Researcher: The target is a MarR family transcriptional regulator, and the binder is a 76-residue minibinder.

Target sequence: MSRPRLGYLLKHANLRLSELVGAALAPYGIDGREFAVLALLDSPVPMSQLDAARRLGIDRTTMVAMVDALERKDLVRRRPHPDDRRKNVVEPTERGHRTLGGARIAVDAAEEEFLSALSGGDAGLLRDVLERLVPPPAG

Starting binder: GYEDLKALISDALEFTEEGEDEKALTLYKLIPIILKNKGEYEKAEEAKKIYEEAKKEGVTEENMREMAKKFMELLQ

Structure prediction before any mutation:
């Protein structure tokens, strides 16, 4: 094989990062996707399940299942949106905030370990170019 | 200084209190990594030695508590 295609490179880089993140998160009882949802919901602005799904690029059914799983773990709770009682706001519980605190530190360490094969300059460049390729969050 | 590391050590000690020594060990493995990422290379190498010695001696409550003590002294 002469040169791997970009899709192959991105897929396998993400698989390795996900493995490191998953190992770092295991003590906290959540996986990387649950962490992403929990971290997004830790926001000063109330967030509906629909908004969270849009921001993470996942379908509504999957988001409902993930929020249900986090709720069963007592990491998030649902409550009525202050402006539209038919909508639910999802937010971290006190346990969710404590879990997120340790989990963020662990994920940061996993990401730095993933980047450790690169120079600091190359790691910074990688972050910058990926940010240019990834669509900005829905505003 | 080192509030993030102290928070992880606190979480690890709670896991030890719950009898979850393998979870505690997983968190302690992150200490030398985080120190290295902060540019604290000498402390990172010492932390790695602390971790590897405790792991070799066995994953027990006593060893996990001793490791936490050594990490806290290192971070002083």
């Amino acid at each position: 094989m002469s040169r791997p295609r970009l899709g192959y490179l991105l897929k396998h880089a993400n698989l390795r990062l996900s493995e490191l993140v998953g190992a770092a998160l295991a003590p906290y009882g959540i996986d990387g996707r649950e962490f992403a949802v929990l971290a997004l919901l830790d926001s000063p602005v109330p967030m509906s399940q629909l908004d969270a799904a849009r921001r993470l690029g996942i379908d509504r059914t999957t988001m409902v299942a993930m929020v249900d799983a986090l709720e069963r773990k007592d990491l998030v709770r649902r409550r009525p949106h202050p402006d539209d009682r038919r909508k639910n706001v999802v937010e971290p519980t006190e346990r969710g905030h404590r879990t997120l605190g340790g989990a963020r530190i662990a994920v940061d360490a996993a990401e730095e370990e993933f980047l450790s094969a690169l120079s600091g300059g190359d790691a910074g460049l990688l972050r910058d170019v990926l940010e240019r390729l990834v669509p900005p969050p829905a505003g | 200084g080192y509030e993030d590391l102290k928070a992880l050590i606190s979480d690890a000690l709670e896991f030890t209190e719950e009898g979850e020594d393998e979870k505690a060990l997983t968190l302690y493995k992150l200490i030398p990594i985080i120190l290295k990422n902060k540019g604290e290379y000498e402390k990172a190498e010492e932390a790695k030695k602390i971790y590897e010695e405790a792991k070799k001696e066995g994953v027990t409550e006593e060893n996990m508590r001793e490791m936490a003590k050594k990490f806290m002294e290192l971070l002083q």

Where do they meet?

Modeller: On a helical surface of the target that includes Ala24, Pro27 and Tyr28 in one stretch, and Gly102, Ile105, Ala106, Ala109, Glu112 and Glu113 in another. All structures and outcomes here are computed, with no experimental confirmation.

Researcher: Ala7, in the binder's first helix, only grazes target Ile105. What does A7I do to complex formation?

Modeller: It is predicted to be strongly favoured, so this mutant becomes the parent sequence. Ile7 rests against Ile105, and binder Asp11 gains packing against target Tyr28. The larger hydrophobic side chain probably fills space that alanine leaves empty.

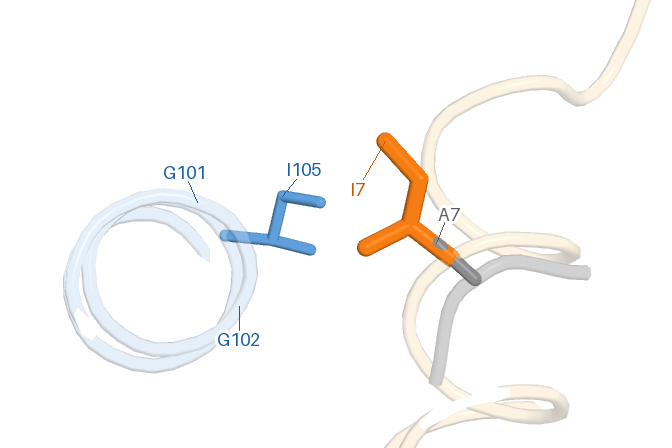
A7I, with the old side chain gray, the new one orange, and target Gly101, Gly102 and Ile105 blue. Dashes in these pictures mark polar contacts in a single prediction; the text goes by what most predictions agree on, which may be fewer bonds.

Researcher: Leu27, in the binder's second helix, lies against target Pro27 and Tyr28. Is the L27R mutant a stronger binder?

Modeller: No, it is predicted to be far weaker. No reliable bound arrangement emerges, perhaps because a long, charged side chain suits those two rings poorly.

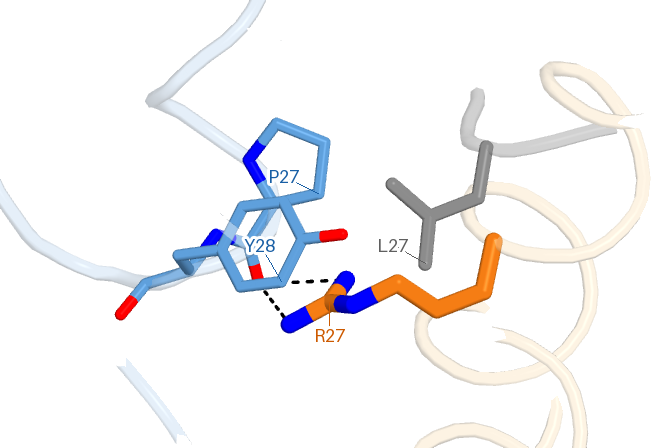
L27R beside target Pro27 and Tyr28.

Researcher: Further along that helix, Ile34 touches target Ala109. Would I34L hurt the binder's grip?

Modeller: No, the predicted grip improves, and the mutation is kept. Leu34 reaches target Ile105 as well as Ala109, while binder Leu30 and Ile33 also settle onto Ala109. Branching further from the backbone may let the helices fit more snugly.

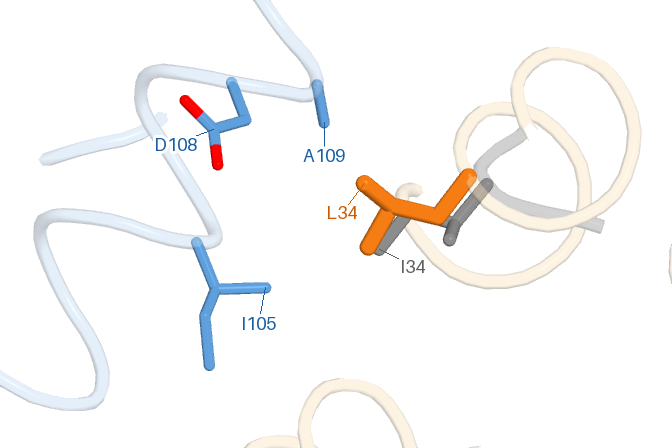
I34L with target Ile105, Asp108 and Ala109.

Researcher: Binder Leu8, in the first helix, sits on target Gly102 and Ile105. How does L8A bind compared with the parent sequence?

Modeller: Much more weakly, by prediction. Ala8 only brushes Ile105. Glycine has no side chain, so the binder probably needs leucine's reach to fill the hollow there.

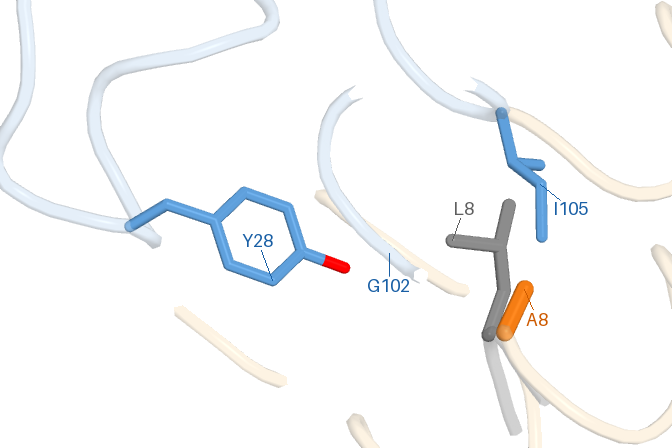
L8A near target Tyr28, Gly102 and Ile105.

Researcher: Lys48, in the binder's third helix, has no lasting contact with the target. What is the outcome of K48E?

Modeller: Complex formation is predicted to be essentially unaffected, and Lys48 stays. Binder Ile33 picks up target Glu113, but Glu48 remains off the interface, which probably explains why reversing the charge matters little.

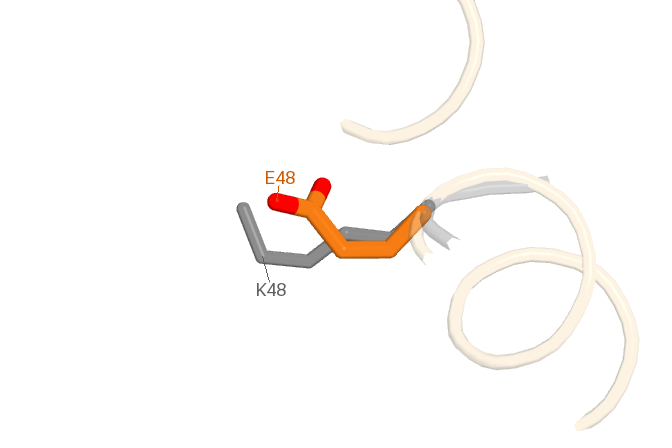
K48E, with no target residue near enough to show.

Researcher: In the binder's first helix, Asp11 lies against target Tyr28 and hydrogen-bonds to it, while Glu14 has no regular target partner. Is D11V+E14D a stronger binder?

Modeller: No, predicted binding is far weaker, and the binder's placement becomes uncertain. Valine's side chain cannot make that hydrogen bond, a plausible cause, though the two mutations are not separated.

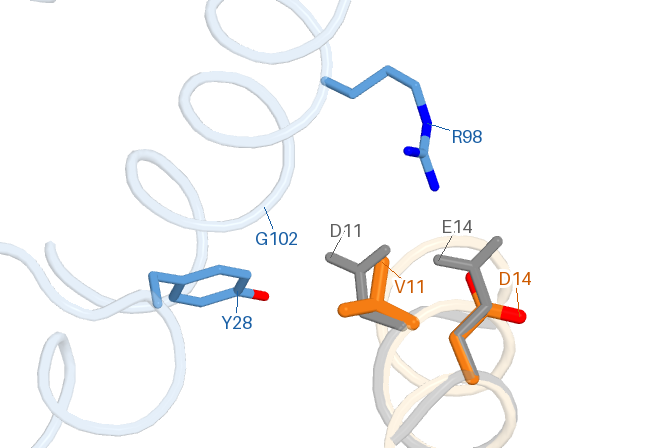
D11V+E14D laid onto the parent sequence's pose, with target Tyr28, Arg98 and Gly102.

Researcher: Binder Leu5, in the first helix, makes no consistent target contact, and Asn37, in the second, touches target Glu112. Would L5I+N37A hurt the grip?

Modeller: No, it is predicted to improve, and both mutations join the parent sequence. Ile5 stays off the interface and Ala37 still touches Glu112. Binder Leu30 gains target Ala24, and binder Ile33 gains target Glu113. Alanine's preference for helices or subtle repacking around Ile5 could help, but neither can take sole credit.

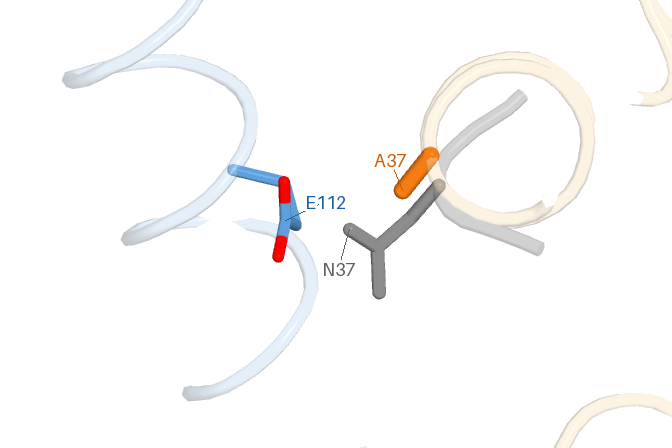
N37A beside target Glu112.

Researcher: Binder Leu8 covers target Gly102 and Ile105, and binder Ala37 meets target Glu112. What does L8A+A37K do to complex formation?

Modeller: It is predicted to be strongly disfavoured. Lys37 still meets Glu112, but Ala8 hardly reaches Ile105. Binder Leu30 loses target Ala24, while binder Leu34 regains an Ile105 contact that the current parent sequence lacks. Given its earlier result alone, L8A is the likelier cause.

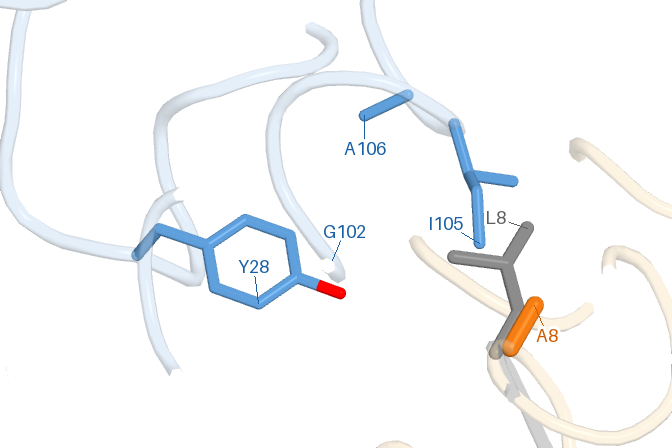
L8A with target Tyr28, Gly102, Ile105 and Ala106.

Researcher: Is L8S, replacing that same leucine over target Gly102 and Ile105, a stronger binder?

Modeller: No, it is modelled as far weaker. Ser8 only skims Ile105, and binder Leu30 and Leu34 change contacts as in the previous mutant. Serine, like alanine, is probably too short for the space.

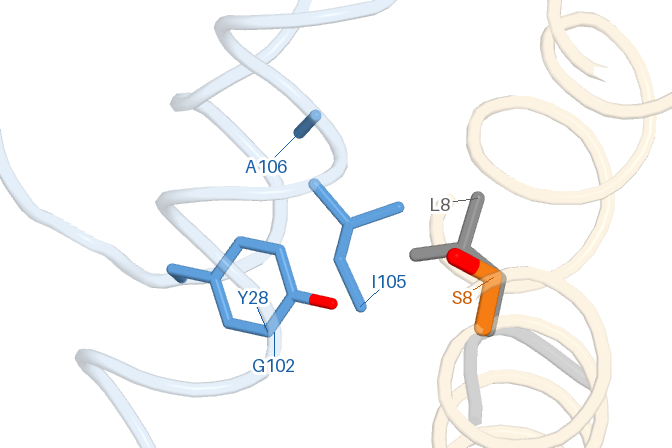
L8S with target Tyr28, Gly102, Ile105 and Ala106.

Researcher: Binder Phe15, in the first helix, covers target Pro27 and Tyr28, and Ile33, in the second, touches target Ala109 and Glu113. Would F15W+I33R hurt the grip?

Modeller: Yes, predicted binding weakens greatly. Trp15 stays on Pro27 and hydrogen-bonds to its backbone, but leaves Tyr28. Arg33 trades Ala109 for target Glu112 and forms a salt bridge with Glu113. The new polar bonds may not repay the lost packing, though either mutation could be responsible.

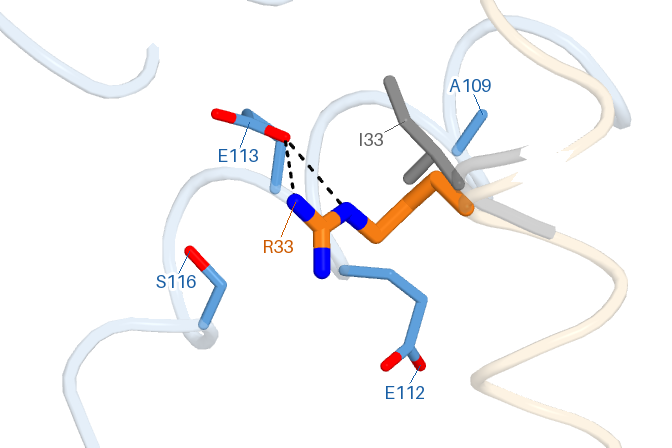
I33R with target Ala109, Glu112, Glu113 and Ser116.

Researcher: Binder Leu34 rests on target Ala109. How does L34R compare with the parent sequence?

Modeller: It is predicted to bind much more weakly. Arg34 touches target Ile105 and Ala109 and forms a salt bridge with Glu112, so the contacts alone don't explain it. Partly burying a charge on a nonpolar patch may cost more than the bridge returns.

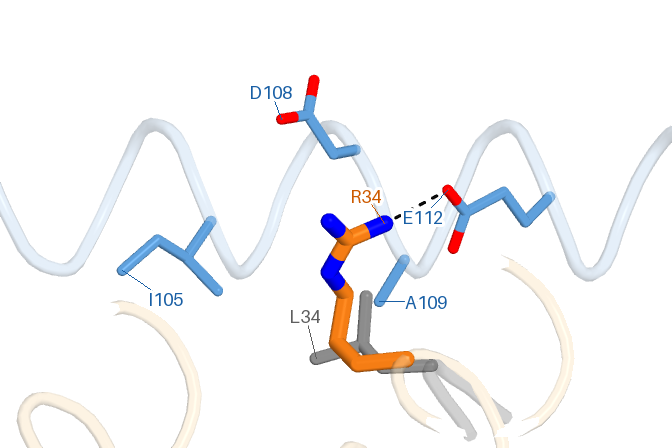
L34R with target Ile105, Asp108, Ala109 and Glu112.

Researcher: Binder Asp4, in the first helix, touches target Ile105, and Leu34 still sits on target Ala109. What is the outcome of D4S+L34K?

Modeller: Complex formation is predicted to be strongly disfavoured. Ser4 keeps Ile105, while Lys34 keeps Ala109 and adds packing and a salt bridge with target Glu112. The resemblance to L34R suggests the charge at 34 is costly, but D4S may contribute.

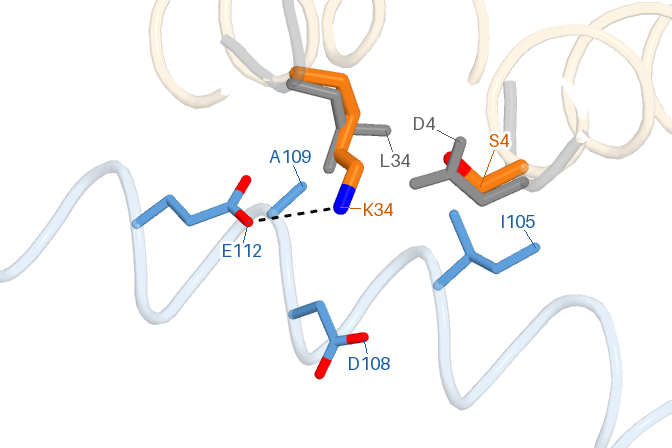
D4S+L34K with target Ile105, Asp108, Ala109 and Glu112.

Researcher: In the binder's second helix, Leu27 meets target Pro27 and Tyr28, and Leu30 spans target Ala24, Ala106 and Ala109. Is L27M+L30K a stronger binder?

Modeller: No, it is predicted to be far weaker, with no dependable pose. A lysine charge among those alanines seems the harsher change, although methionine's effect is not isolated.

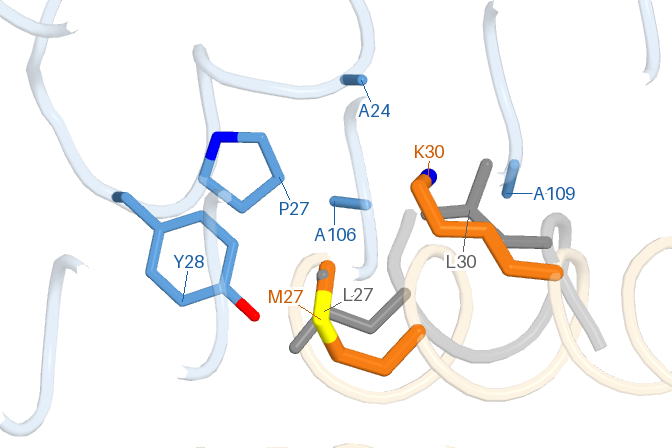
L27M+L30K with target Ala24, Pro27, Tyr28, Ala106 and Ala109.

Researcher: Binder Ile33 contacts target Ala109 and Glu113. Would I33T hurt the grip?

Modeller: No, binding is expected to hold about steady, and Ile33 stays. Thr33 leaves Ala109, lies against target Glu112 and Glu113, and hydrogen-bonds to Glu113. At this polar edge, the gains may offset the loss.

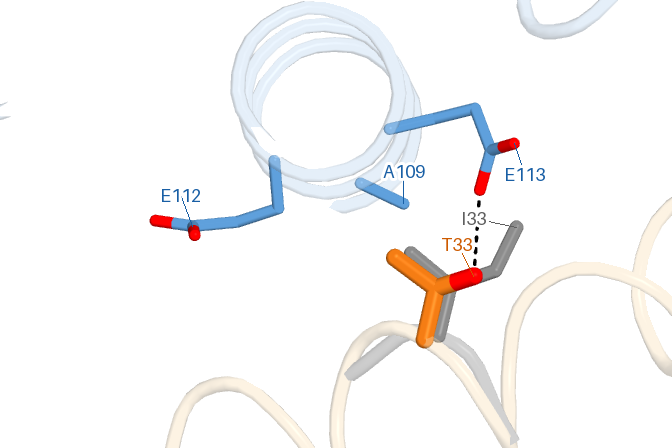
I33T with target Ala109, Glu112 and Glu113.

Researcher: Lys23, in the binder's second helix, leans on target Pro27. How does K23I bind compared with the parent sequence?

Modeller: Much more weakly, in the prediction. Ile23 still touches Pro27, and binder Leu30 loses target Ala24. That hardly accounts for so large a drop, though the stiffer, branched side chain may shift the helix.

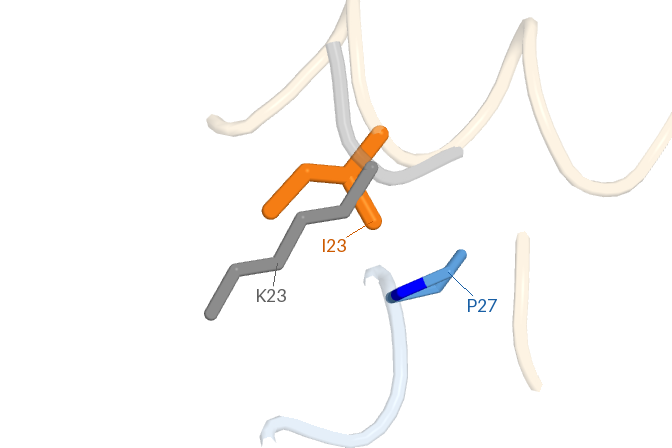
K23I beside target Pro27.

Researcher: Binder Asp11 both presses against target Tyr28 and hydrogen-bonds to it. What does D11E do to complex formation?

Modeller: It is predicted to be disfavoured. Glu11 keeps the hydrogen bond but loses the packing, and binder Leu30 loses target Ala24. With the charge unchanged, the extra length probably spoils the fit.

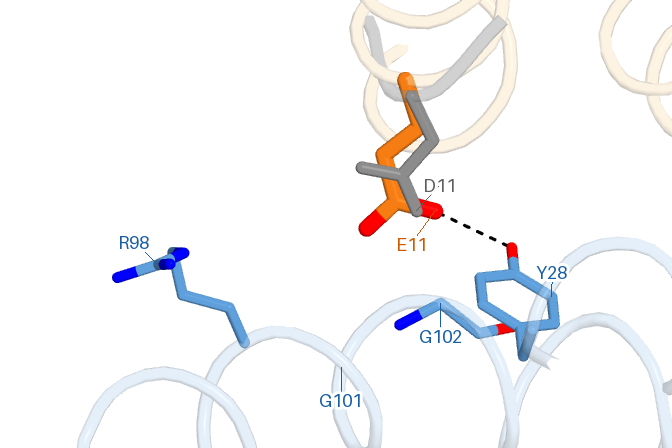
D11E with target Tyr28, Arg98, Gly101 and Gly102.

Researcher: Binder Leu27 lies across target Pro27 and Tyr28. Is L27E a stronger binder?

Modeller: No, it is predicted to be far weaker. Glu27 touches Tyr28 and hydrogen-bonds to it but gives up Pro27, and binder Leu30 again loses target Ala24. Together with L27R, this suggests that neither charge can replace leucine's nonpolar surface.

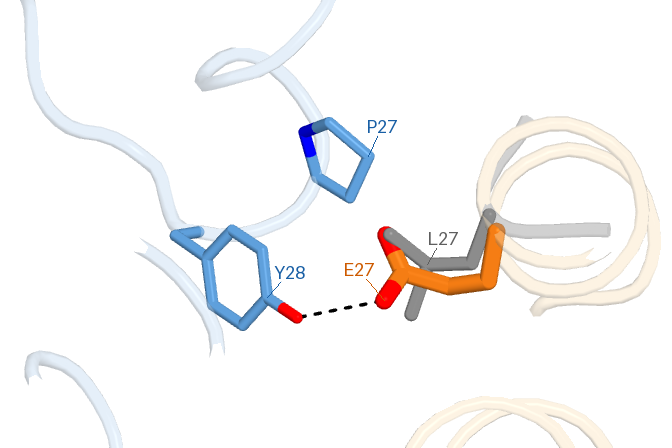
L27E beside target Pro27 and Tyr28.

Researcher: Which design comes out best overall?

Modeller: The one carrying L5I+A7I+I34L+N37A, which is predicted to bind far better than the start.

Its sequence: GYEDIKILISDALEFTEEGEDEKALTLYKLIPILLKAKGEYEKAEEAKKIYEEAKKEGVTEENMREMAKKFMELLQ

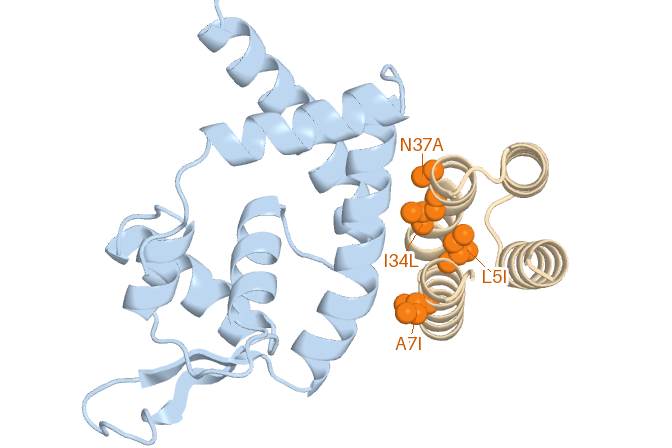
The final complex, with the target pale blue, the binder pale orange, and side chains that differ from the start as orange spheres.

Researcher: What does this target want from a binder?

Modeller: The predictions favour a closely fitted hydrophobic face across two helices. In the binder's first helix, bulky Ile7 and Leu8 cover target Ile105, Phe15 covers target Pro27 and Tyr28, and the short Asp11 hydrogen-bonds to that tyrosine. In the second, Leu27 lies on the same two rings, Leu30 and Leu34 cover the target's alanine patch, and lysine is preferred to isoleucine at 23. Binder Ile5 and Ala37 are favoured as a pair, while position 33 tolerates threonine and position 48 glutamate.

The predictions argue against shrinking binder Leu8, lengthening Asp11, or placing a charge at 27, 34 and probably 30. Here, a new salt bridge or hydrogen bond appears to be a poor trade for nonpolar packing at the centre of the interface.